The target is FAD assembly factor SdhE, from Alphaproteobacteria.

Target sequence: MKENLNNKDLIIKKLIYRSKYTGTKETDILLSNFVDAHIYDLTFEQLKTYQSILDTGDPRIWRLAIDNEISNDEKELYLLNMIKKSGNIND

Starting nanobody, numbered sequentially along its chain: QLQLVESGGGLVQAGGSLRLSCTASGFSDIMGWFRQGPGKEREFVASISTILGNTYYADSVKGRFTISRDNAKNTLYLQMNSLKSEDTAVYYCAAIRSPRRPHATRPEGYDYWGKGTRVTVSS

Backbone model:
Amino acid sequence: MKENLNNKDLIIKKLIYRSKYTGTKETDILLSNFVDAHIYDLTFEQLKTYQSILDTGDPRIWRLAIDNEISNDEKELYLLNMIKKSGNIND
Amino acid sequence: QLQLVESGGGLVQAGGSLRLSCTASGFSDIMGWFRQGPGKEREFVASISTILGNTYYADSVKGRFTISRDNAKNTLYLQMNSLKSEDTAVYYCAAIRSPRRPHATRPEGYDYWGKGTRVTVSS
Repeated sequence: MKENLNNKDLIIKKLIYRSKYTGTKETDILLSNFVDAHIYDLTFEQLKTYQSILDTGDPRIWRLAIDNEISNDEKELYLLNMIKKSGNIND
Repeated sequence: QLQLVESGGGLVQAGGSLRLSCTASGFSDIMGWFRQGPGKEREFVASISTILGNTYYADSVKGRFTISRDNAKNTLYLQMNSLKSEDTAVYYCAAIRSPRRPHATRPEGYDYWGKGTRVTVSS
């Protein structure tokens, strides 16, 4: 049976797991704050972009979100700014 | 214990096309193709995410190769067009099922590997 890729809830649950538990401690905390605040409000296109960010590996995620490396992808940059704000707000 | 079996390799003339297949024994989060040419290290070719269908390509194959996946059949495909002699290599199917955050374009991120299928592009 072909899986329905439009099942947004299952996709979100998998992305939450990959955000919170599968990287370095510092990157997991950063992405945990972001998904808690925003993931249910993301469009499918934004979720696709977020998956691409997750697939780049923890060193690149850290450089883009914390070390101010600039992404030339407008969709990626928008999400990275939201990730940065979530890191600045967490206690 | 995911098993990956490649097929579709062979001899083809430059400029020609070939389609590789890889049948997986179960579900995986990311599948990809790597290749190893004579005297070279294994290099990334293309990969695809199962969740949302994101695709990633090495610069050397962009516009010529297309990766796709049939989730119902657990089968990964690589359509190779405009083949060049430098595409000659053993092509390996690979998959990520690790709980660790993936690294879709590097071989170190892949947990499972097929035995490979040989592609030879003649002049």

Every structure and outcome below comes from prediction rather than measurement.

Problem: The binder's Asn54 rests against target Lys48 and hydrogen-bonds to its backbone. Does mutating Asn54 to Thr reduce the binder's predicted affinity?

Solution: Yes, it reduces it, so the starting design remains the running best. The variant has no reliable modelled pose. Threonine branches close to the main chain and may not reach the backbone of Lys48.

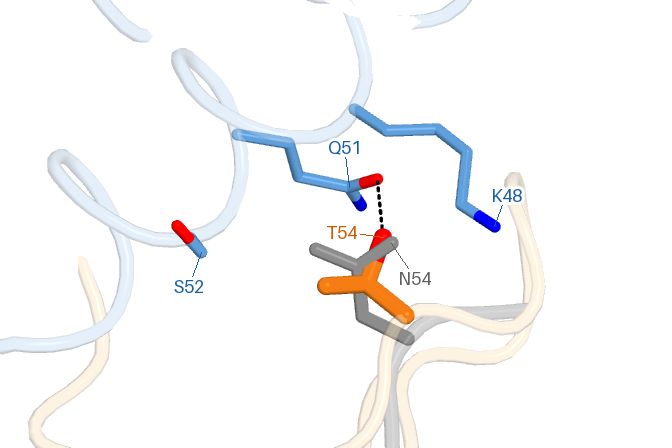
Asn54 to Thr, with the old side chain in gray, the new one in orange, and target Lys48, Gln51 and Ser52 in blue. The close-ups each come from a single predicted structure, whose polar contacts are dashed; the text goes by what most predictions agree on, which may be fewer bonds.

Problem: The binder's Leu52 sits among target Ile11, Leu47, Lys48 and Gln51, while its Asn54 holds the Lys48 backbone. Comment on whether Leu52 to Phe together with Asn54 to Gln favours or disfavours binding.

Solution: The pair is predicted to disfavour binding and is dropped. The binder cannot be placed with confidence. Both side chains grow, so crowding is plausible, but this variant cannot separate their effects.

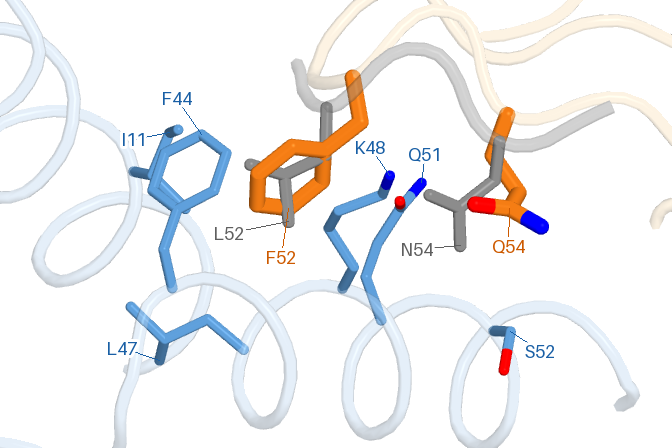
Leu52 to Phe and Asn54 to Gln, with target Ile11, Leu47, Lys48 and Gln51.

Problem: The binder's Asp29 forms salt bridges with target Lys14 and Arg18 and lies against the arginine. Explain what Asp29 to Leu does to binding.

Solution: It impairs predicted binding, and Asp29 stays. No dependable pose emerges, but leucine cannot form salt bridges and probably leaves this positive patch of helix without a partner.

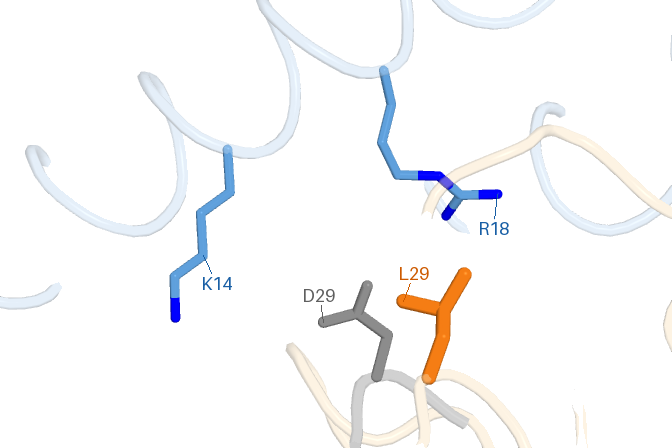
Asp29 to Leu, beside target Lys14 and Arg18.

Problem: The binder's Leu52 touches target Ile11, Leu47, Lys48 and Gln51. Does Leu52 to Val reduce the predicted affinity?

Solution: Yes, it lowers it, and the leucine is retained. The model leaves the binding geometry uncertain. Valine is also hydrophobic but is one carbon shorter, so it may fail to fill the space between the target's helices.

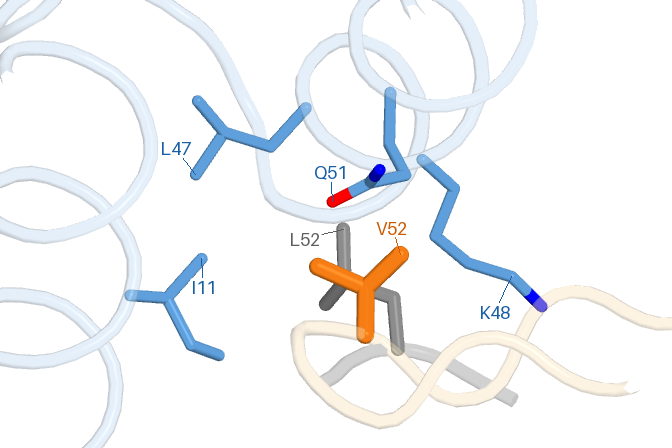
Leu52 to Val, among target Ile11, Leu47, Lys48 and Gln51.

Problem: The binder's Ile30 only grazes target Asp55, and its Ile51 lies against target Ile11, Lys14 and Gln51. Comment on whether Ile30 to Tyr with Ile51 to Leu favours or disfavours binding.

Solution: The pair favours predicted binding, and both mutations enter the running best. Tyr30 contacts target Arg18 and Asp55 and hydrogen-bonds to both, while Leu51 keeps Ile11 and Lys14 but leaves Gln51. The binder's Arg100 takes over contact with target Thr22 from its neighbour Arg101, which now meets target Leu31. Tyrosine's reach and hydroxyl plausibly suit this charged surface, though neither mutation is tested alone.

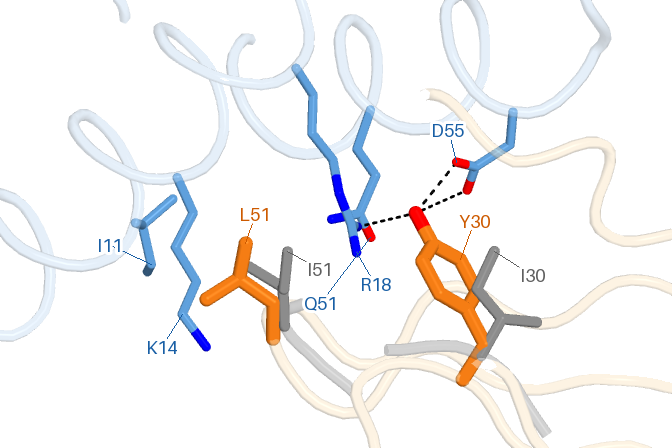
Ile30 to Tyr and Ile51 to Leu, with target Ile11, Lys14, Arg18, Gln51 and Asp55.

Problem: The binder's Asn54 still bonds to the backbone of target Lys48 and now leans on both Lys48 and Gln51. Explain what Asn54 to Gln does to binding on its own.

Solution: It greatly impairs predicted binding and is discarded. No trustworthy pose is found. Glutamine offers the same amide one carbon further out, which suggests that the exact placement of that group matters.

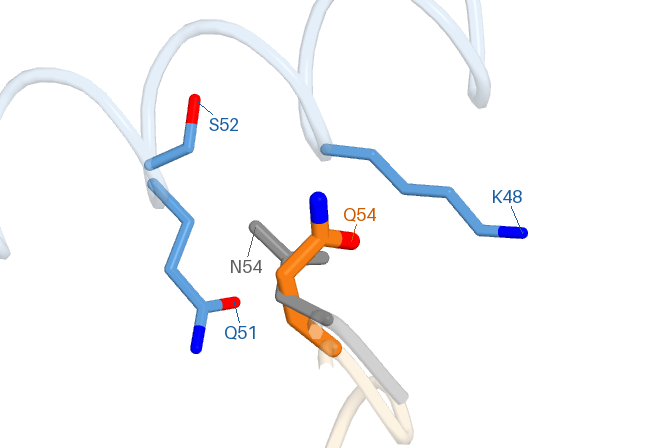
Asn54 to Gln, near target Lys48, Gln51 and Ser52.

Problem: The binder's Tyr56 lies against target Ser52 and Asp55 and hydrogen-bonds to the latter. Does Tyr56 to His reduce the predicted affinity?

Solution: Yes, it reduces it, so Tyr56 stays. Histidine keeps the same partners and the hydrogen bond, although the binder's Pro99 loses touch with target Tyr17. The local contacts do not explain the drop; perhaps the smaller ring covers the helix less well.

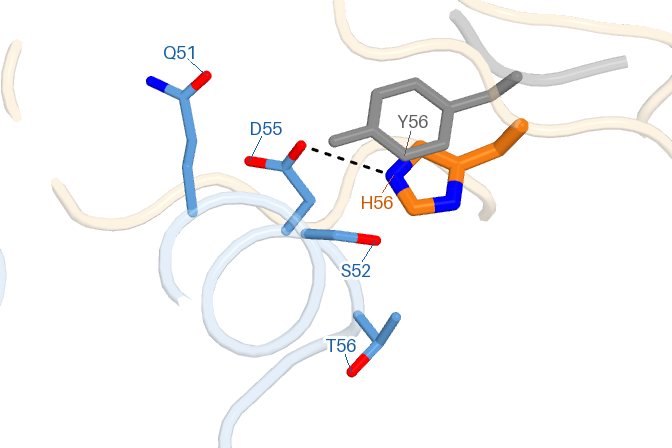
Tyr56 to His, with target Gln51, Ser52, Asp55 and Thr56.

Problem: The binder's Phe27 just brushes target Lys14. Comment on whether Phe27 to Ile favours or disfavours binding.

Solution: It does neither appreciably in the prediction, and the running best keeps Phe27. Isoleucine finds no lasting partner, and the binder's Arg100 and His103 lose contact with target Thr22 and Thr56, respectively. Position 27 seems too peripheral to contribute much.

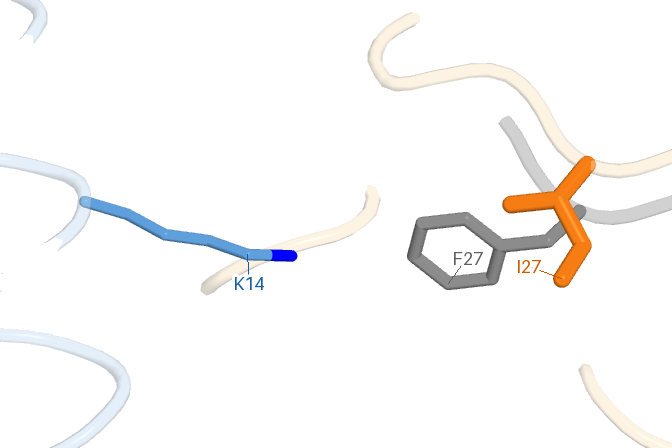
Phe27 to Ile, near target Lys14.

Problem: The binder's Tyr30 hydrogen-bonds to target Arg18 and Asp55, while its Tyr56 bonds to the same aspartate and touches target Ser52. Explain what Tyr30 to Arg with Tyr56 to His does to binding.

Solution: The pair severely impairs predicted binding, and both tyrosines stay. The complex cannot be modelled reliably. Since Tyr56 to His costs less alone, Arg30 probably adds to the damage, perhaps by bringing a positive charge close to target Arg18.

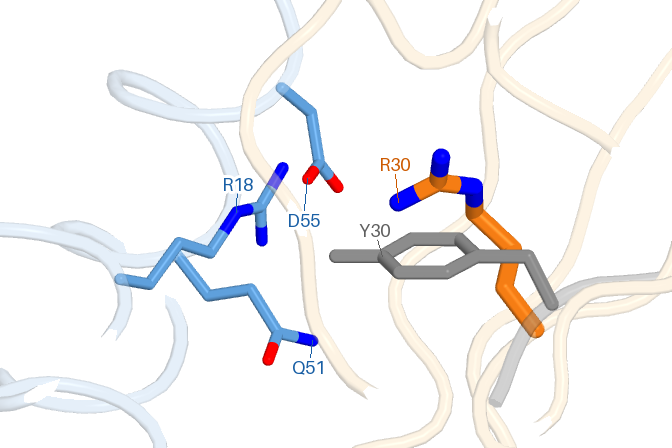
Tyr30 to Arg, with target Arg18, Gln51 and Asp55.

Problem: The binder's Pro102 makes only glancing contact with target Arg18, Leu54, Asp55 and Gly57. Comment on whether Pro102 to His favours or disfavours binding.

Solution: It favours predicted binding and joins the running best. Histidine itself only skims target Arg18, Leu54 and Asp55. Elsewhere, the binder's Asp29 settles against target Lys14, its Pro99 moves from target Tyr17 to Arg18, and its Arg100 backbone bonds to Arg18, while its Asn54 stops leaning on target Gln51. Removing proline's rigid ring may let the loop sit better.

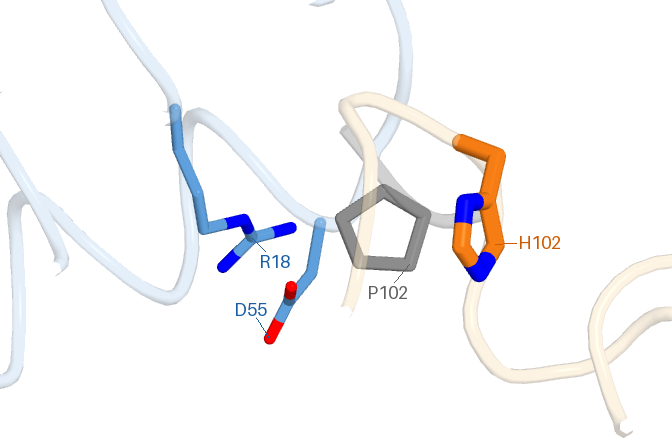
Pro102 to His, beside target Arg18 and Asp55.

Problem: The binder's Gly53 scarcely reaches target Lys48, while its Asn54 rests on that lysine and hydrogen-bonds to its backbone and to target Gln51. Does Gly53 to Arg with Asn54 to Gly reduce the predicted affinity?

Solution: Yes, it reduces it sharply, and neither mutation is kept. There is no convincing pose to inspect. Losing the amide, stiffening a glycine position and placing a positive charge near Lys48 could each contribute.

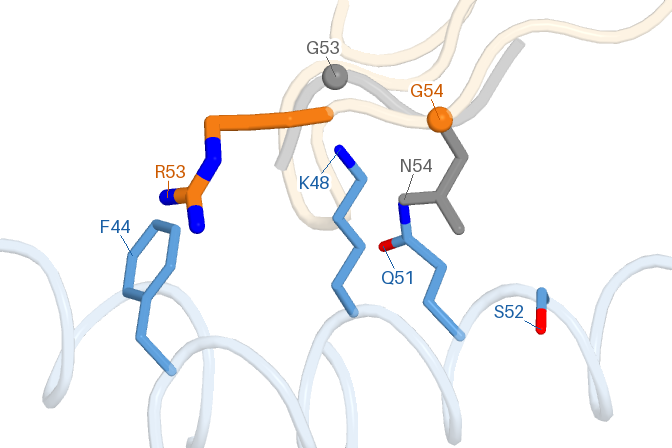
Gly53 to Arg and Asn54 to Gly, laid onto the earlier design's pose, with target Phe44, Lys48, Gln51 and Ser52.

Problem: The binder's Pro99 lies against target Arg18. Explain what Pro99 to Arg does to binding.

Solution: It impairs predicted binding, so the proline remains. Arg99 contacts target Tyr17 instead, and the binder's Arg100 loses its backbone hydrogen bond to Arg18. Proline may hold this stretch in shape, whereas arginine is flexible and could be repelled by Arg18.

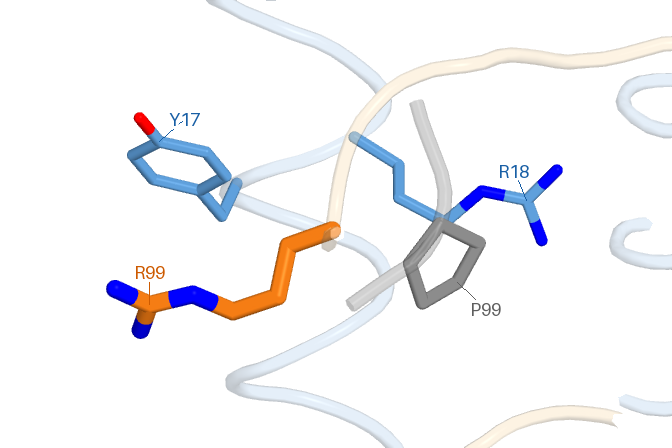
Pro99 to Arg, with target Tyr17 and Arg18.

Problem: The binder's His102 lightly touches target Arg18, Leu54 and Asp55. Comment on whether His102 to Asn favours or disfavours binding.

Solution: It favours predicted binding and is carried into the running best. Asn102 forms a backbone-to-backbone hydrogen bond with target Leu54 and nestles against Thr56 and Gly57. The binder's Phe27 gains contact with target Lys14, while its Arg101 loses packing and a backbone hydrogen bond with target Thr22, and its His103 leaves Thr56. A compact polar side chain probably fits better where this target helix ends.

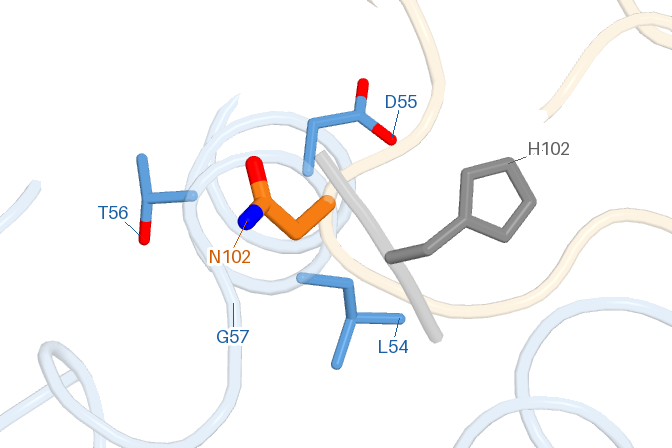
His102 to Asn, with target Leu54, Asp55, Thr56 and Gly57.

Problem: The binder's Arg100 touches target Thr22 and bonds through its backbone to target Arg18. Does Arg100 to Asn reduce the predicted affinity?

Solution: Yes, it lowers it, and Arg100 stays. Asparagine preserves both contacts, but the binder's Asn102 loses its bond to target Leu54 and its contact with Thr56. Arginine's length or charge may help position the loop, though the contacts do not settle the cause.

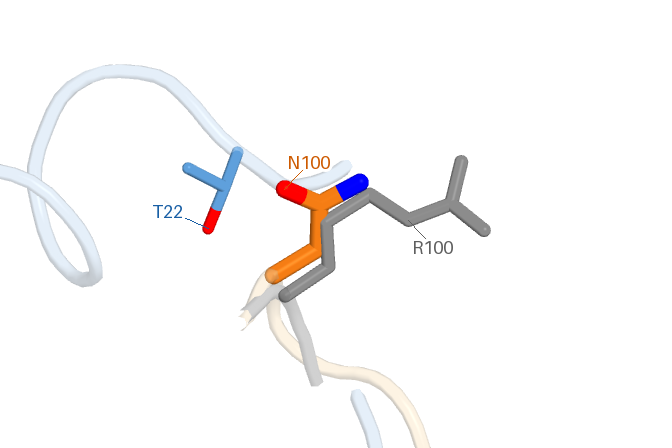
Arg100 to Asn, beside target Thr22.

Problem: The binder's Asn102 bonds backbone to backbone with target Leu54 and rests on Thr56 and Gly57. Explain what Asn102 to Asp does to binding.

Solution: It leaves predicted binding about unchanged, and the running best keeps Asn102. Aspartate retains only the Gly57 contact. The Leu54 bond therefore looks dispensable, and the small polar shape shared by both residues may matter more.

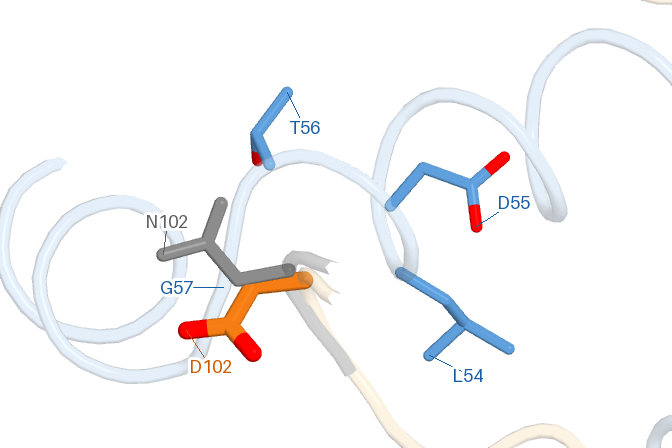
Asn102 to Asp, with target Leu54, Asp55, Thr56 and Gly57.

Problem: The binder's His103 only brushes target Asp55. Comment on whether His103 to Leu favours or disfavours binding.

Solution: It disfavours predicted binding and is set aside. Leucine brushes Asp55 just as lightly, so the contacts offer no explanation. A bulky hydrophobic group may be poorly suited to this polar edge.

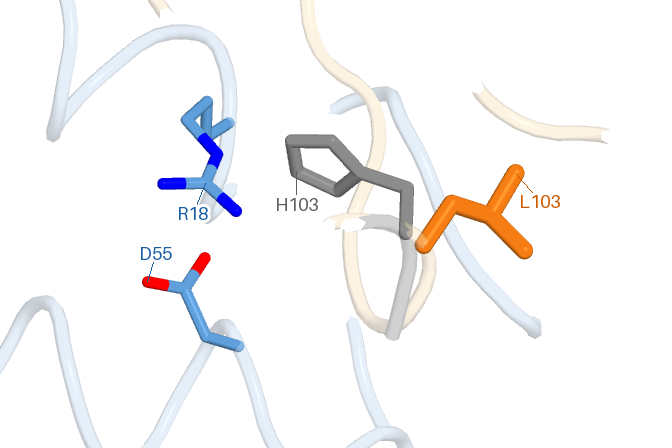
His103 to Leu, near target Arg18 and Asp55.

Problem: The binder's His103 again starts in faint contact with target Asp55. Does His103 to Ala reduce the predicted affinity?

Solution: No, it leaves it about as is, and the running best is unchanged. Alanine has no consistent target contact, while the binder's Pro99 gains a backbone hydrogen bond to target Arg18. The histidine ring seems unnecessary, so leucine's penalty probably reflects what leucine adds.

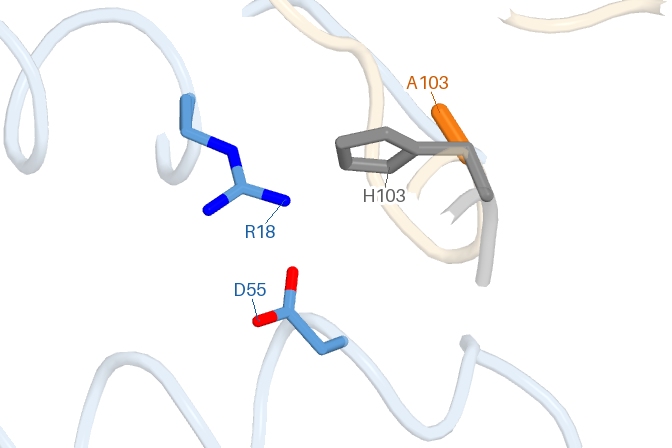
His103 to Ala, near target Arg18 and Asp55.

The best design overall carries Ile30 to Tyr, Ile51 to Leu and Pro102 to Asn, the last reached by way of histidine. It is predicted to bind far better than the start, with a confidently modelled interface.

Final sequence: QLQLVESGGGLVQAGGSLRLSCTASGFSDYMGWFRQGPGKEREFVASISTLLGNTYYADSVKGRFTISRDNAKNTLYLQMNSLKSEDTAVYYCAAIRSPRRNHATRPEGYDYWGKGTRVTVSS

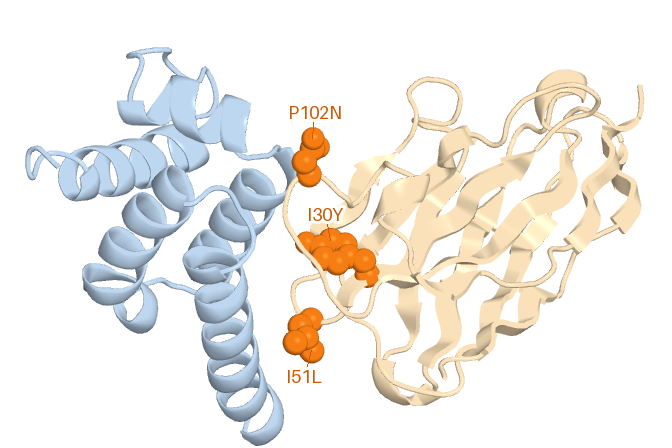
The final complex, with the target in pale blue, the binder in pale orange and the side chains that differ from the start as orange spheres.

Against this target, the predictions favour an acidic residue at binder position 29, facing target Lys14, and tyrosines at 30 and 56 that share target Asp55, with Tyr30 also bonding to target Arg18 and Gln51. Leucines at binder positions 51 and 52 cover the hydrophobic surface around target Ile11. Position 54 appears to need asparagine's short amide for the target's Lys48 backbone and Gln51, since every variant replacing it fares worse.

In the binder's long loop, the predictions favour Pro99, Arg100 and a small polar residue, Asn or Asp, at 102. Its Arg101 forms salt bridges with target Asp28 and Asp58 and looks like an anchor, although no variant tests it. Binder position 27 tolerates isoleucine, and 103 tolerates alanine. The predictions advise against leucine at 29 or 103, valine at 52, histidine at 56, and arginine at 99 or probably at 30, both close to the target's Arg18.